# Mutating a nanobody against an H-type lectin domain

The target is an H-type lectin domain-containing protein from an Acidobacteriota bacterium.

Target sequence: MRIENGRYSAGEFHERWGLVEGGLSRKRIFTDKINFSGPFENPPKVLIAISGFDISDAGVSFRSSFDVQAAHITAEGFTVQFNAYEASRVRSLTVDWLAIGA

Starting nanobody binder, numbered sequentially along the chain: QVQLVESGGGLVQAGGSLRLSCGASGTTFILDSMGWYRQASGKQRELVASIAIDGSTLYADSVKGRFTISRDNAKNTVYLQMNSLKPEDTAVYYCKAIWYTDDDIDLYWGQGTQVTVSS

Folding the sequences together gives this model.
């Protein structure tokens, strides 16, 4: 059993960030790639959790709705995906992740 | 492929005004968000203002009351009216446009236009 963990943070200074703009009823997404320090024998199980966030006031709407996921998990890494919903204005997210496999 | 072209930058005295324009070409859809970022020499790029397809706006605190963003959806064009300009507004101004999809994001940047405010 091999365990690898990490911390990933991104926000409005990233040139591909689109989670501050728009109070749209459409899902808004930010993605980036996380590489493991070395490959697992097979794609591991990955747990990911928000450990920090910075959000802006959305005017008269007080609802903020956002989450994270680990997608496209391979032996070499995975895609971290941040999702913002409704009129949420997300300035940054920080996640901790844990990969467990062989 | 979508291309963004900025215009309207230049040199202006403090207290003056400029109007920036940014047109999008190479698309048949109306962009979900259009807006402006700026980058002063030696600093991080920062959001100045943005406007969504439904007309909702966002301004940086440093420009509220002085700058006004607007858009023409039929032309996929965004405008930034900059009044009461200060030397601190000196930067390269970049147009940014976003089209959100169900499972990804299409994000476009312009080449930038220089705004220089002399005292």

All structures and binding outcomes here are computer predictions, not measurements.

## CDR3 and the CDR2 edge

Problem. Binder Leu107, in CDR3, rests against target Arg16. Does mutating Leu107 to Val gain or lose affinity?

Solution. It gains a great deal of predicted affinity and becomes the parent, the design on which new variants build. Val107 still meets Arg16, while binder Asp104 gains hydrogen bonds to target Thr31 and binder Asp54 reaches target Leu24. The shorter side chain may let CDR3 settle more closely.

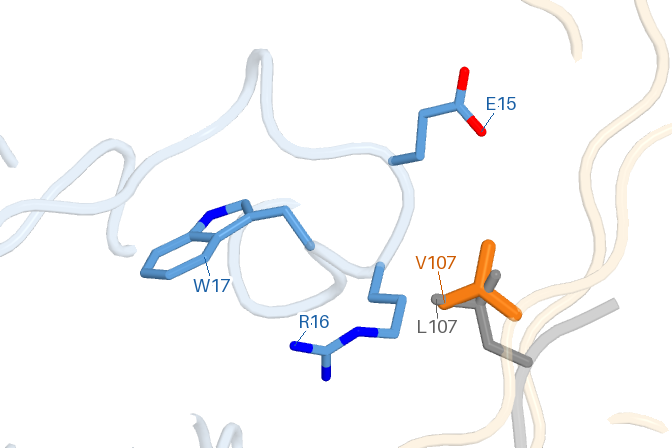
Leu107 to Val beside target Glu15, Arg16 and Trp17, with the old side chain gray, the new one orange and the target blue. These views use one predicted model apiece and draw its polar contacts as dashes; the description keeps to bonds found in a majority of the models.

Problem. Binder Ile105 packs against target Gly18, Ile29 and Phe30 and shares a backbone hydrogen bond with Ile29. Does Ile105 to Leu favour binding?

Solution. It disfavours predicted binding, so the parent stays. Leu105 only grazes the target, and binder Asp104 loses its bond to the target's Thr31 backbone. In this parent, the different branching seems to unseat the loop.

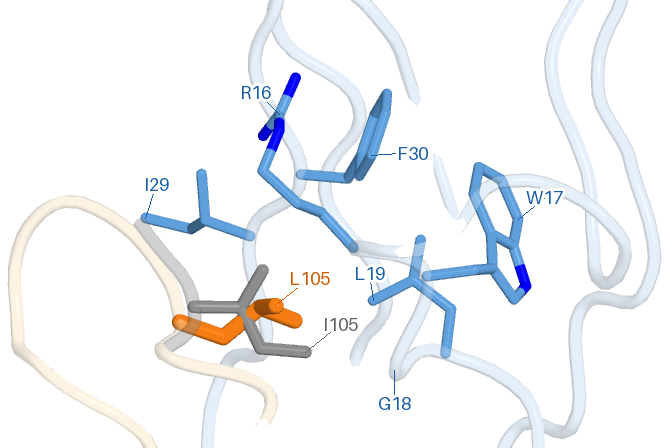
Ile105 to Leu near target Gly18, Ile29 and Phe30.

Problem. Binder Ile53, in CDR2, leans on target Leu24. What does Ile53 to Val do to affinity?

Solution. Predicted affinity is about the same, and the parent is kept. Val53 and binder neighbours Ala52 and Asp54 lose their packing on Leu24, which suggests that patch contributes little.

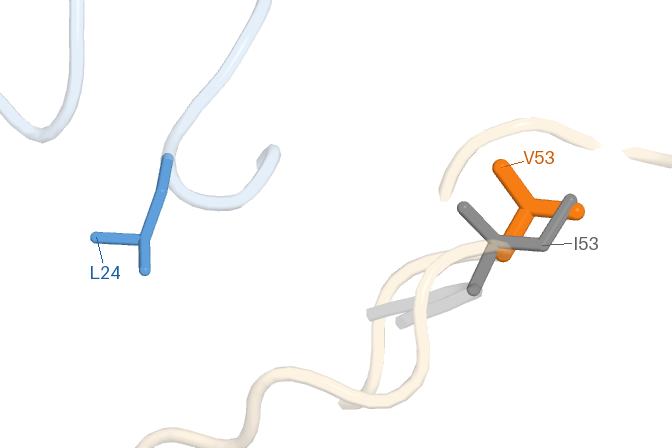
Ile53 to Val beside target Leu24.

Problem. Binder Ser56 brushes target Gly23, while binder Leu58, Ile98 and Val107 pack on target Arg89, Glu21 and Arg16, respectively. With Ser56 to Arg, Leu58 to Asp, Ile98 to Val and Val107 to Ser, is the binder less sticky?

Solution. Yes, it is predicted to be far less sticky and is dropped. No reliable bound structure emerges. Altering three hydrophobic contacts at once may be too much, but no single mutation can be blamed.

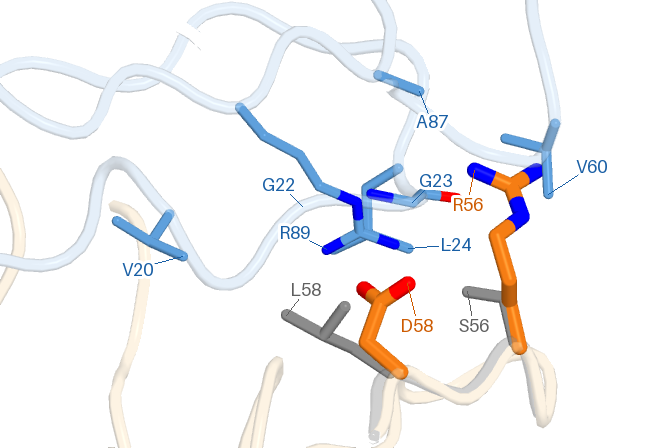
Leu58 to Asp and Ser56 to Arg, laid onto the parent's pose near target Gly23, Leu24 and Arg89.

Problem. Binder Asp54, in CDR2, touches target Leu24. Does Asp54 to Ser gain or lose affinity?

Solution. It loses much of its predicted affinity, yields no dependable pose and is discarded. That modest contact does not explain so large a loss.

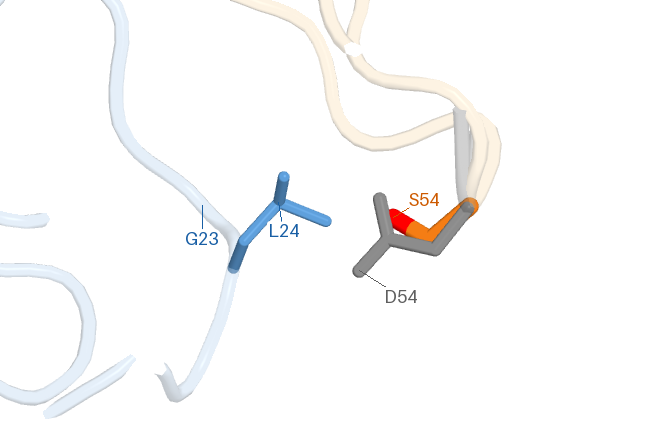
Asp54 to Ser, laid onto the parent's pose near target Gly23 and Leu24.

## CDR2 and the CDR3 tip

Problem. Binder Ile53 packs on target Leu24, and binder Ile105 on target Gly18, Ile29 and Phe30. Binder Ser56 skims target Gly23, and binder Asp103 skims target Ile29 and Thr31. Do Ile53 to Val, Ser56 to Asn, Asp103 to Glu and Ile105 to Leu together favour binding?

Solution. They favour predicted binding, and all four enter the parent. Asn56 hydrogen-bonds to target Arg89, Leu105 keeps the isoleucine's contacts, and Val53 and Glu103 make only glancing ones. Framework Arg45 gains a salt bridge, and Trp109 a hydrogen bond, to target Glu15. These polar links may help, but credit cannot be divided. Leu105 fared worse alone, so context evidently matters.

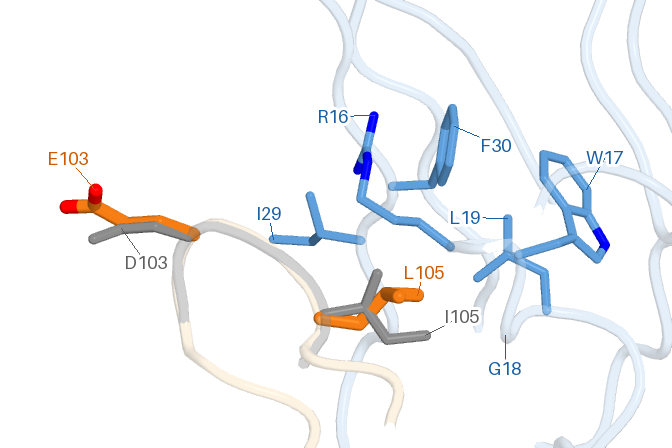
Ile105 to Leu and Asp103 to Glu near target Gly18, Ile29 and Phe30.

Problem. Binder Asp104 hydrogen-bonds to both the backbone and side chain of target Thr31. What does Asp104 to Thr do to affinity?

Solution. It reduces predicted affinity and is not kept. Thr104 makes no lasting contact, and the recently gained links to target Glu15 and Arg89 disappear. A carboxylate can accept bonds through two oxygens, which a lone hydroxyl probably cannot replace.

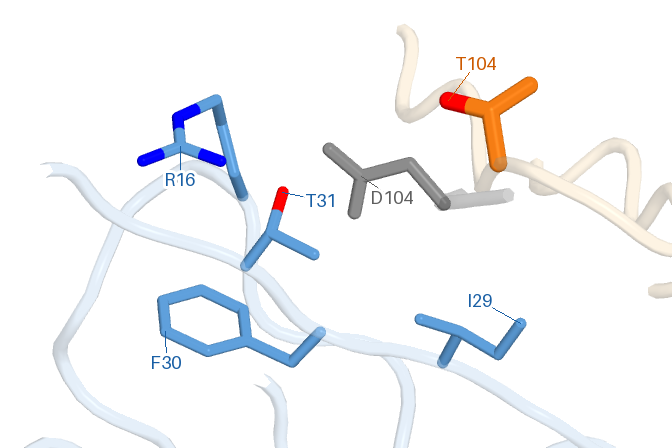
Asp104 to Thr near target Ile29, Phe30 and Thr31.

Problem. Binder Asp106, in CDR3, has no persistent target contact. Does Asp106 to Tyr make the binder less sticky?

Solution. No, it is predicted to be stickier, and Tyr106 joins the parent. The tyrosine makes no steady contact either, but binder Leu105 now also packs on target Leu19. The benefit is probably indirect, perhaps through the shape or charge of this acidic loop.

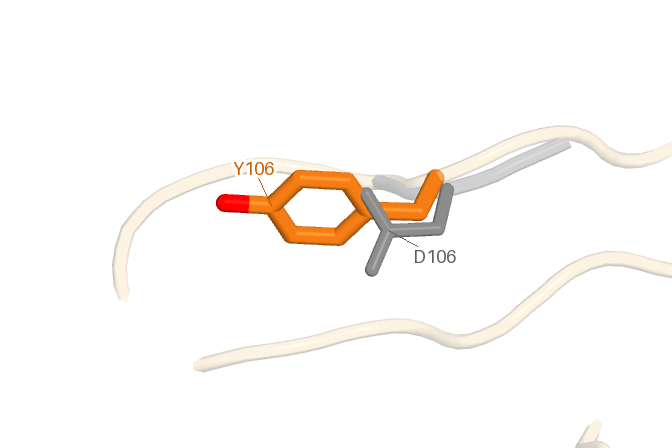
Asp106 to Tyr, with no target residue close enough to draw.

Problem. Binder Asn56 now only grazes target Leu24, Val60 and Arg89. Binder Leu58 meets target Arg89, Leu105 the target patch around Ile29, and Val107 target Arg16. Do Asn56 to Arg, Leu58 to Asp, Leu105 to Ser and Val107 to Ser gain or lose affinity?

Solution. Predicted affinity falls steeply, no credible pose is found, and the parent stands. Three nonpolar contact residues become polar, a plausible cause, though their effects cannot be separated.

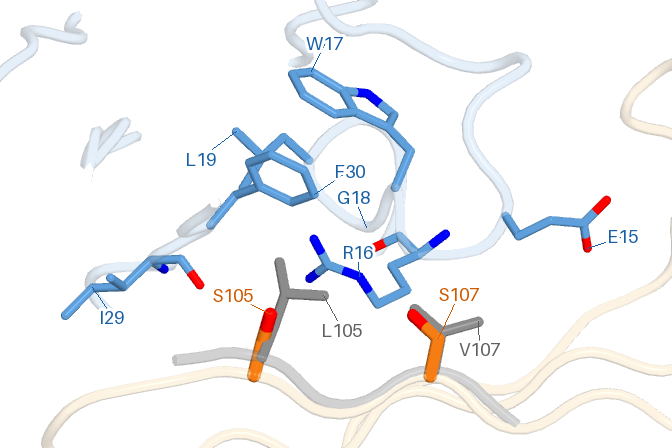
Leu105 to Ser and Val107 to Ser, laid onto the parent's pose near target Arg16, Leu19, Ile29 and Phe30.

## Around target Glu21

Problem. Binder Ile98, in CDR3, packs against target Gly18 and Glu21. Does Ile98 to Asn favour binding?

Solution. It strongly disfavours predicted binding and is set aside. Asn98 hydrogen-bonds to Glu21 but leaves Gly18, and binder Asp104 and Leu105 lose contacts too. The new bond apparently cannot repay the loss of nonpolar packing.

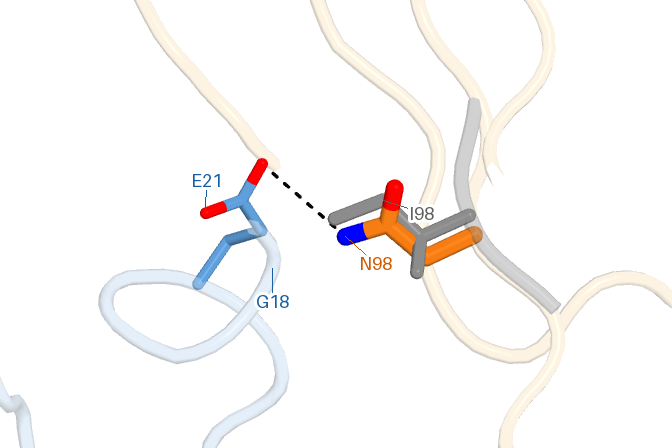
Ile98 to Asn beside target Gly18 and Glu21.

Problem. Binder Ser33, in CDR1, lightly touches target Glu21 and Gly22. What does Ser33 to Arg do to affinity?

Solution. It sharply reduces predicted affinity, so serine stays. Despite their opposite charges, Arg33 packs on Glu21 without a salt bridge, and binder Tyr100 loses its bond to the Glu21 backbone. The long side chain probably crowds this site.

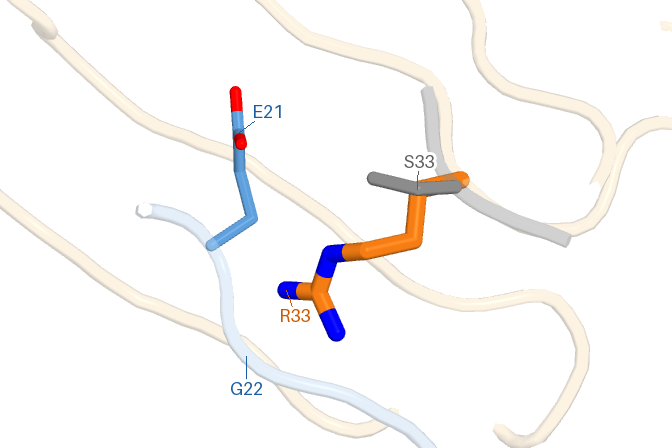
Ser33 to Arg beside target Glu21 and Gly22.

## The target's Ile29 strand and the flanking loops

Problem. Binder Leu105 spans target Gly18, Leu19, Ile29 and Phe30, with a backbone bond to Ile29. Does Leu105 to Val make the binder less sticky?

Solution. Yes, it is predicted to be less sticky, and leucine stays. Val105 packs only on Ile29, without the backbone bond, and binder Tyr100 and Asp104 also lose hydrogen bonds. A carbon shorter than leucine or isoleucine, valine seems unable to span the patch.

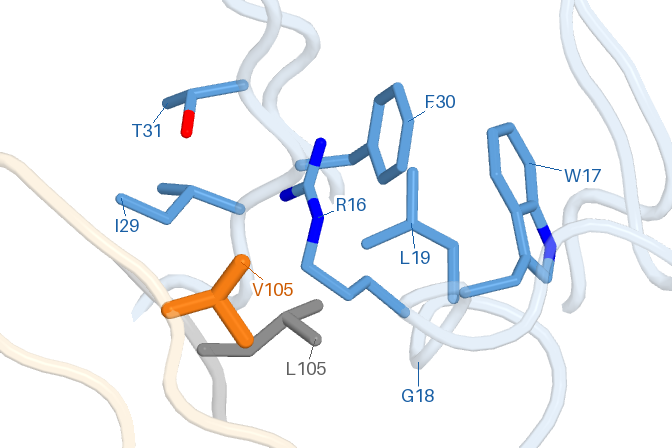
Leu105 to Val near target Gly18, Leu19, Ile29 and Phe30.

Problem. Binder Asp54 grazes target Leu24, and binder Leu58 meets target Arg89. Binder Asp104 and Leu105 hold the target strand at Thr31 and Ile29. Do Asp54 to Gln, Leu58 to Tyr, Asp104 to Pro and Leu105 to Ile gain or lose affinity?

Solution. They lose heavily in predicted affinity, give no trustworthy pose and are abandoned. Proline removes the carboxylate and constrains the backbone, making it a suspect, but it is not tested alone.

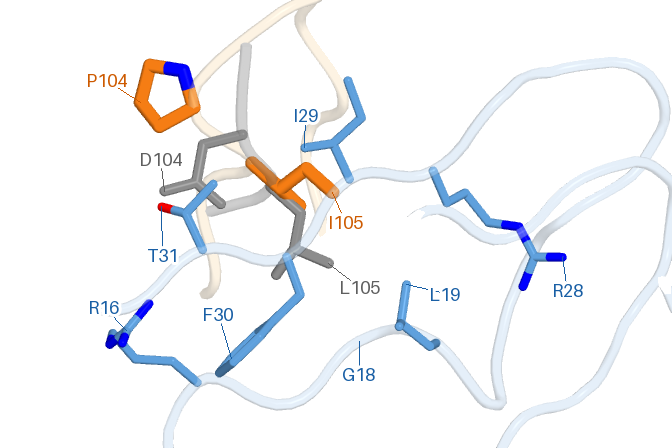
Leu105 to Ile and Asp104 to Pro, laid onto the parent's pose near target Ile29, Phe30 and Thr31.

Problem. Binder Asn56, in CDR2, skims target Leu24, Val60 and Arg89. Does Asn56 to Val favour or disfavour binding?

Solution. In the prediction it does neither, and the parent is retained. Val56 packs on target Gly23 and Leu24, and binder Asp32 meets target Arg26, while binder Tyr100 loses its backbone bond to Arg26. These changes may roughly cancel.

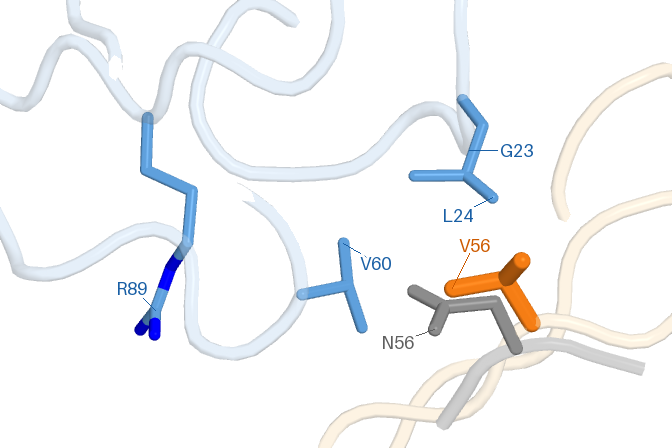
Asn56 to Val among target Gly23, Leu24, Val60 and Arg89.

Problem. Binder Asp54 grazes target Leu24, while binder Leu58, Ile98 and Leu105 pack on the target at Arg89, at Gly18 and Glu21, and around Ile29, respectively. What do Asp54 to Lys, Leu58 to Asp, Ile98 to Val and Leu105 to Ser do to affinity?

Solution. They reduce predicted affinity, and none is adopted. Lys54 makes no steady contact, Asp58 forms a salt bridge with Arg89, Val98 keeps only Gly18, and Ser105 hydrogen-bonds to Ile29 without packing. The lost packing probably outweighs the polar gains.

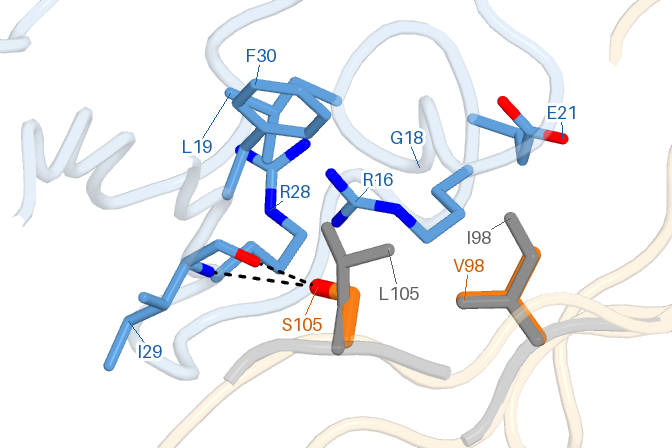
Leu105 to Ser and Ile98 to Val near target Gly18, Glu21, Ile29 and Phe30.

Problem. Binder Leu105 covers target Gly18, Leu19, Ile29 and Phe30. Does Leu105 to Tyr make the binder less sticky?

Solution. Yes, the model predicts it is less sticky, so the parent remains. Tyr105 hydrogen-bonds to target Arg16 and Thr31 and still packs on Ile29 and Phe30, but leaves Gly18 and Leu19. The backbone bond to Ile29 goes, as do binder Asp104's bonds to Thr31. The ring seems to displace its neighbour.

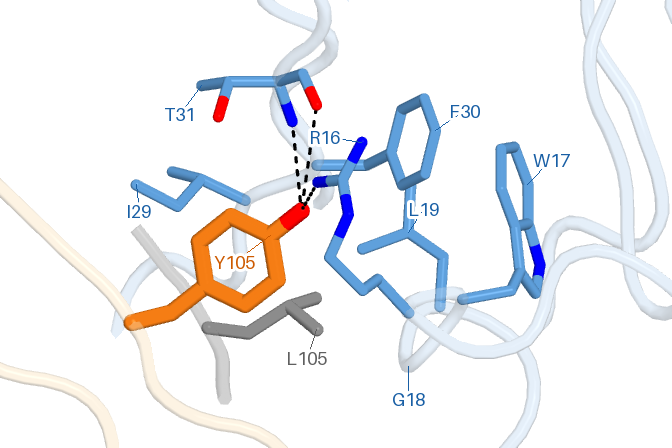
Leu105 to Tyr near target Arg16, Ile29, Phe30 and Thr31.

Problem. Binder Thr101, in CDR3, only brushes target Arg26 and Ile29. Does Thr101 to Asp gain or lose affinity?

Solution. It suffers a large predicted loss and is not carried forward. Asp101 makes no steady contact, even with Arg26, and binder Tyr100 and Asp104 lose hydrogen bonds to target Glu21 and Thr31. Another negative charge beside binder Asp102, Glu103 and Asp104 may distort the loop.

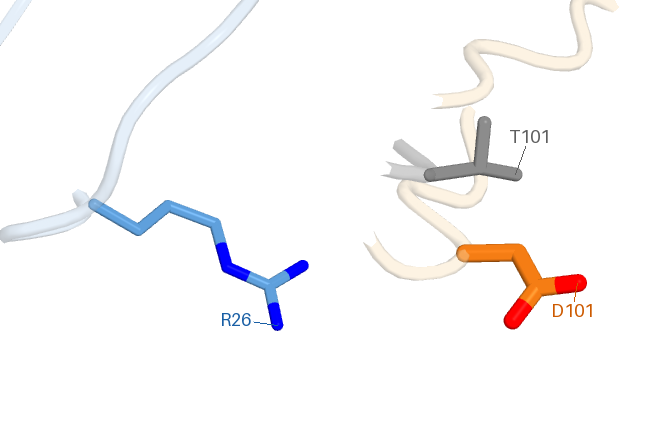
Thr101 to Asp beside target Arg26.

Problem. Binder Val107 sits against target Arg16. Does Val107 to Trp favour binding?

Solution. It greatly disfavours predicted binding, leaves no convincing pose and is dropped. Tryptophan can stack on arginine, but there is probably too little room here, consistent with valine outperforming leucine.

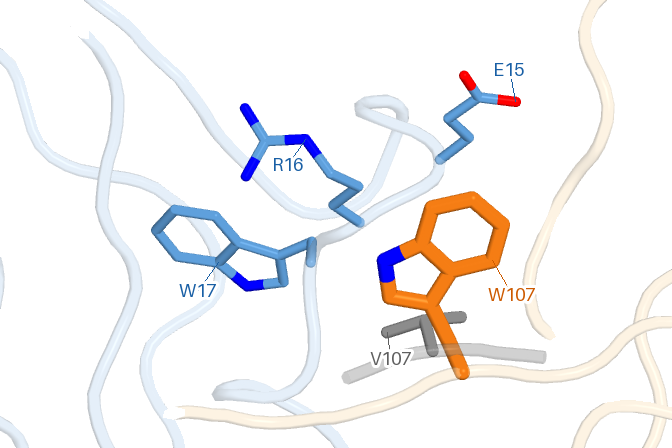
Val107 to Trp, laid onto the parent's pose near target Glu15, Arg16 and Trp17.

## The whole interface

The best design is the parent formed by Asp106 to Tyr, which also carries Val53, Asn56, Glu103, Leu105 and Val107. Its interface is confidently modelled, and its predicted binding is far better than the starting nanobody's.

Final sequence: QVQLVESGGGLVQAGGSLRLSCGASGTTFILDSMGWYRQASGKQRELVASIAVDGNTLYADSVKGRFTISRDNAKNTVYLQMNSLKPEDTAVYYCKAIWYTDEDLYVYWGQGTQVTVSS

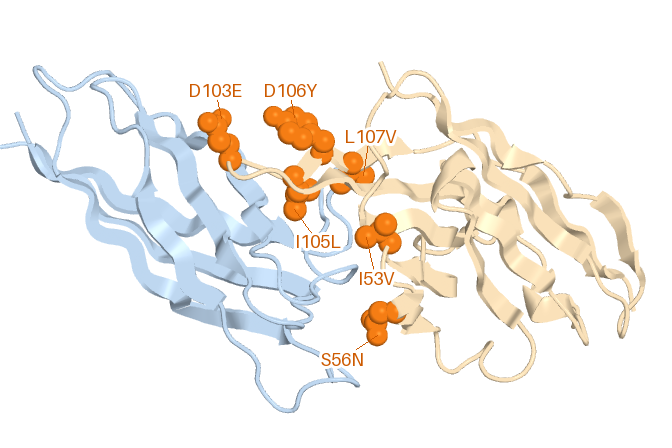
The final complex, with the target pale blue, the binder pale orange and the side chains that differ from the start as orange spheres.

The predictions favour a binder that grips both the target loop around Glu21 and the strand from Arg28 to Thr31. Binder Tyr37, Ser50, Lys96, Ile98 and Tyr100 surround target Glu21, with the lysine supplying a salt bridge. Binder Arg45 and Trp109 hold target Glu15, and binder Asp102 pairs with target Arg26. Of these binder residues only Ile98 is varied, and it does best as isoleucine.

Along CDR3, the preferred side chains are a carboxylate at 104 for target Thr31, a medium aliphatic group at 105 for the patch around target Ile29, and a compact valine at 107 against target Arg16. Tyrosine at 106 appears to help indirectly. In CDR2, positions 53 and 56 tolerate some change, while Asp54 and Leu58 are safest kept.

The predictions argue against arginine at binder position 33, serine at 54, aspartate at 101, aromatic rings at 105 or 107, and trading hydrophobic packing for polar contacts.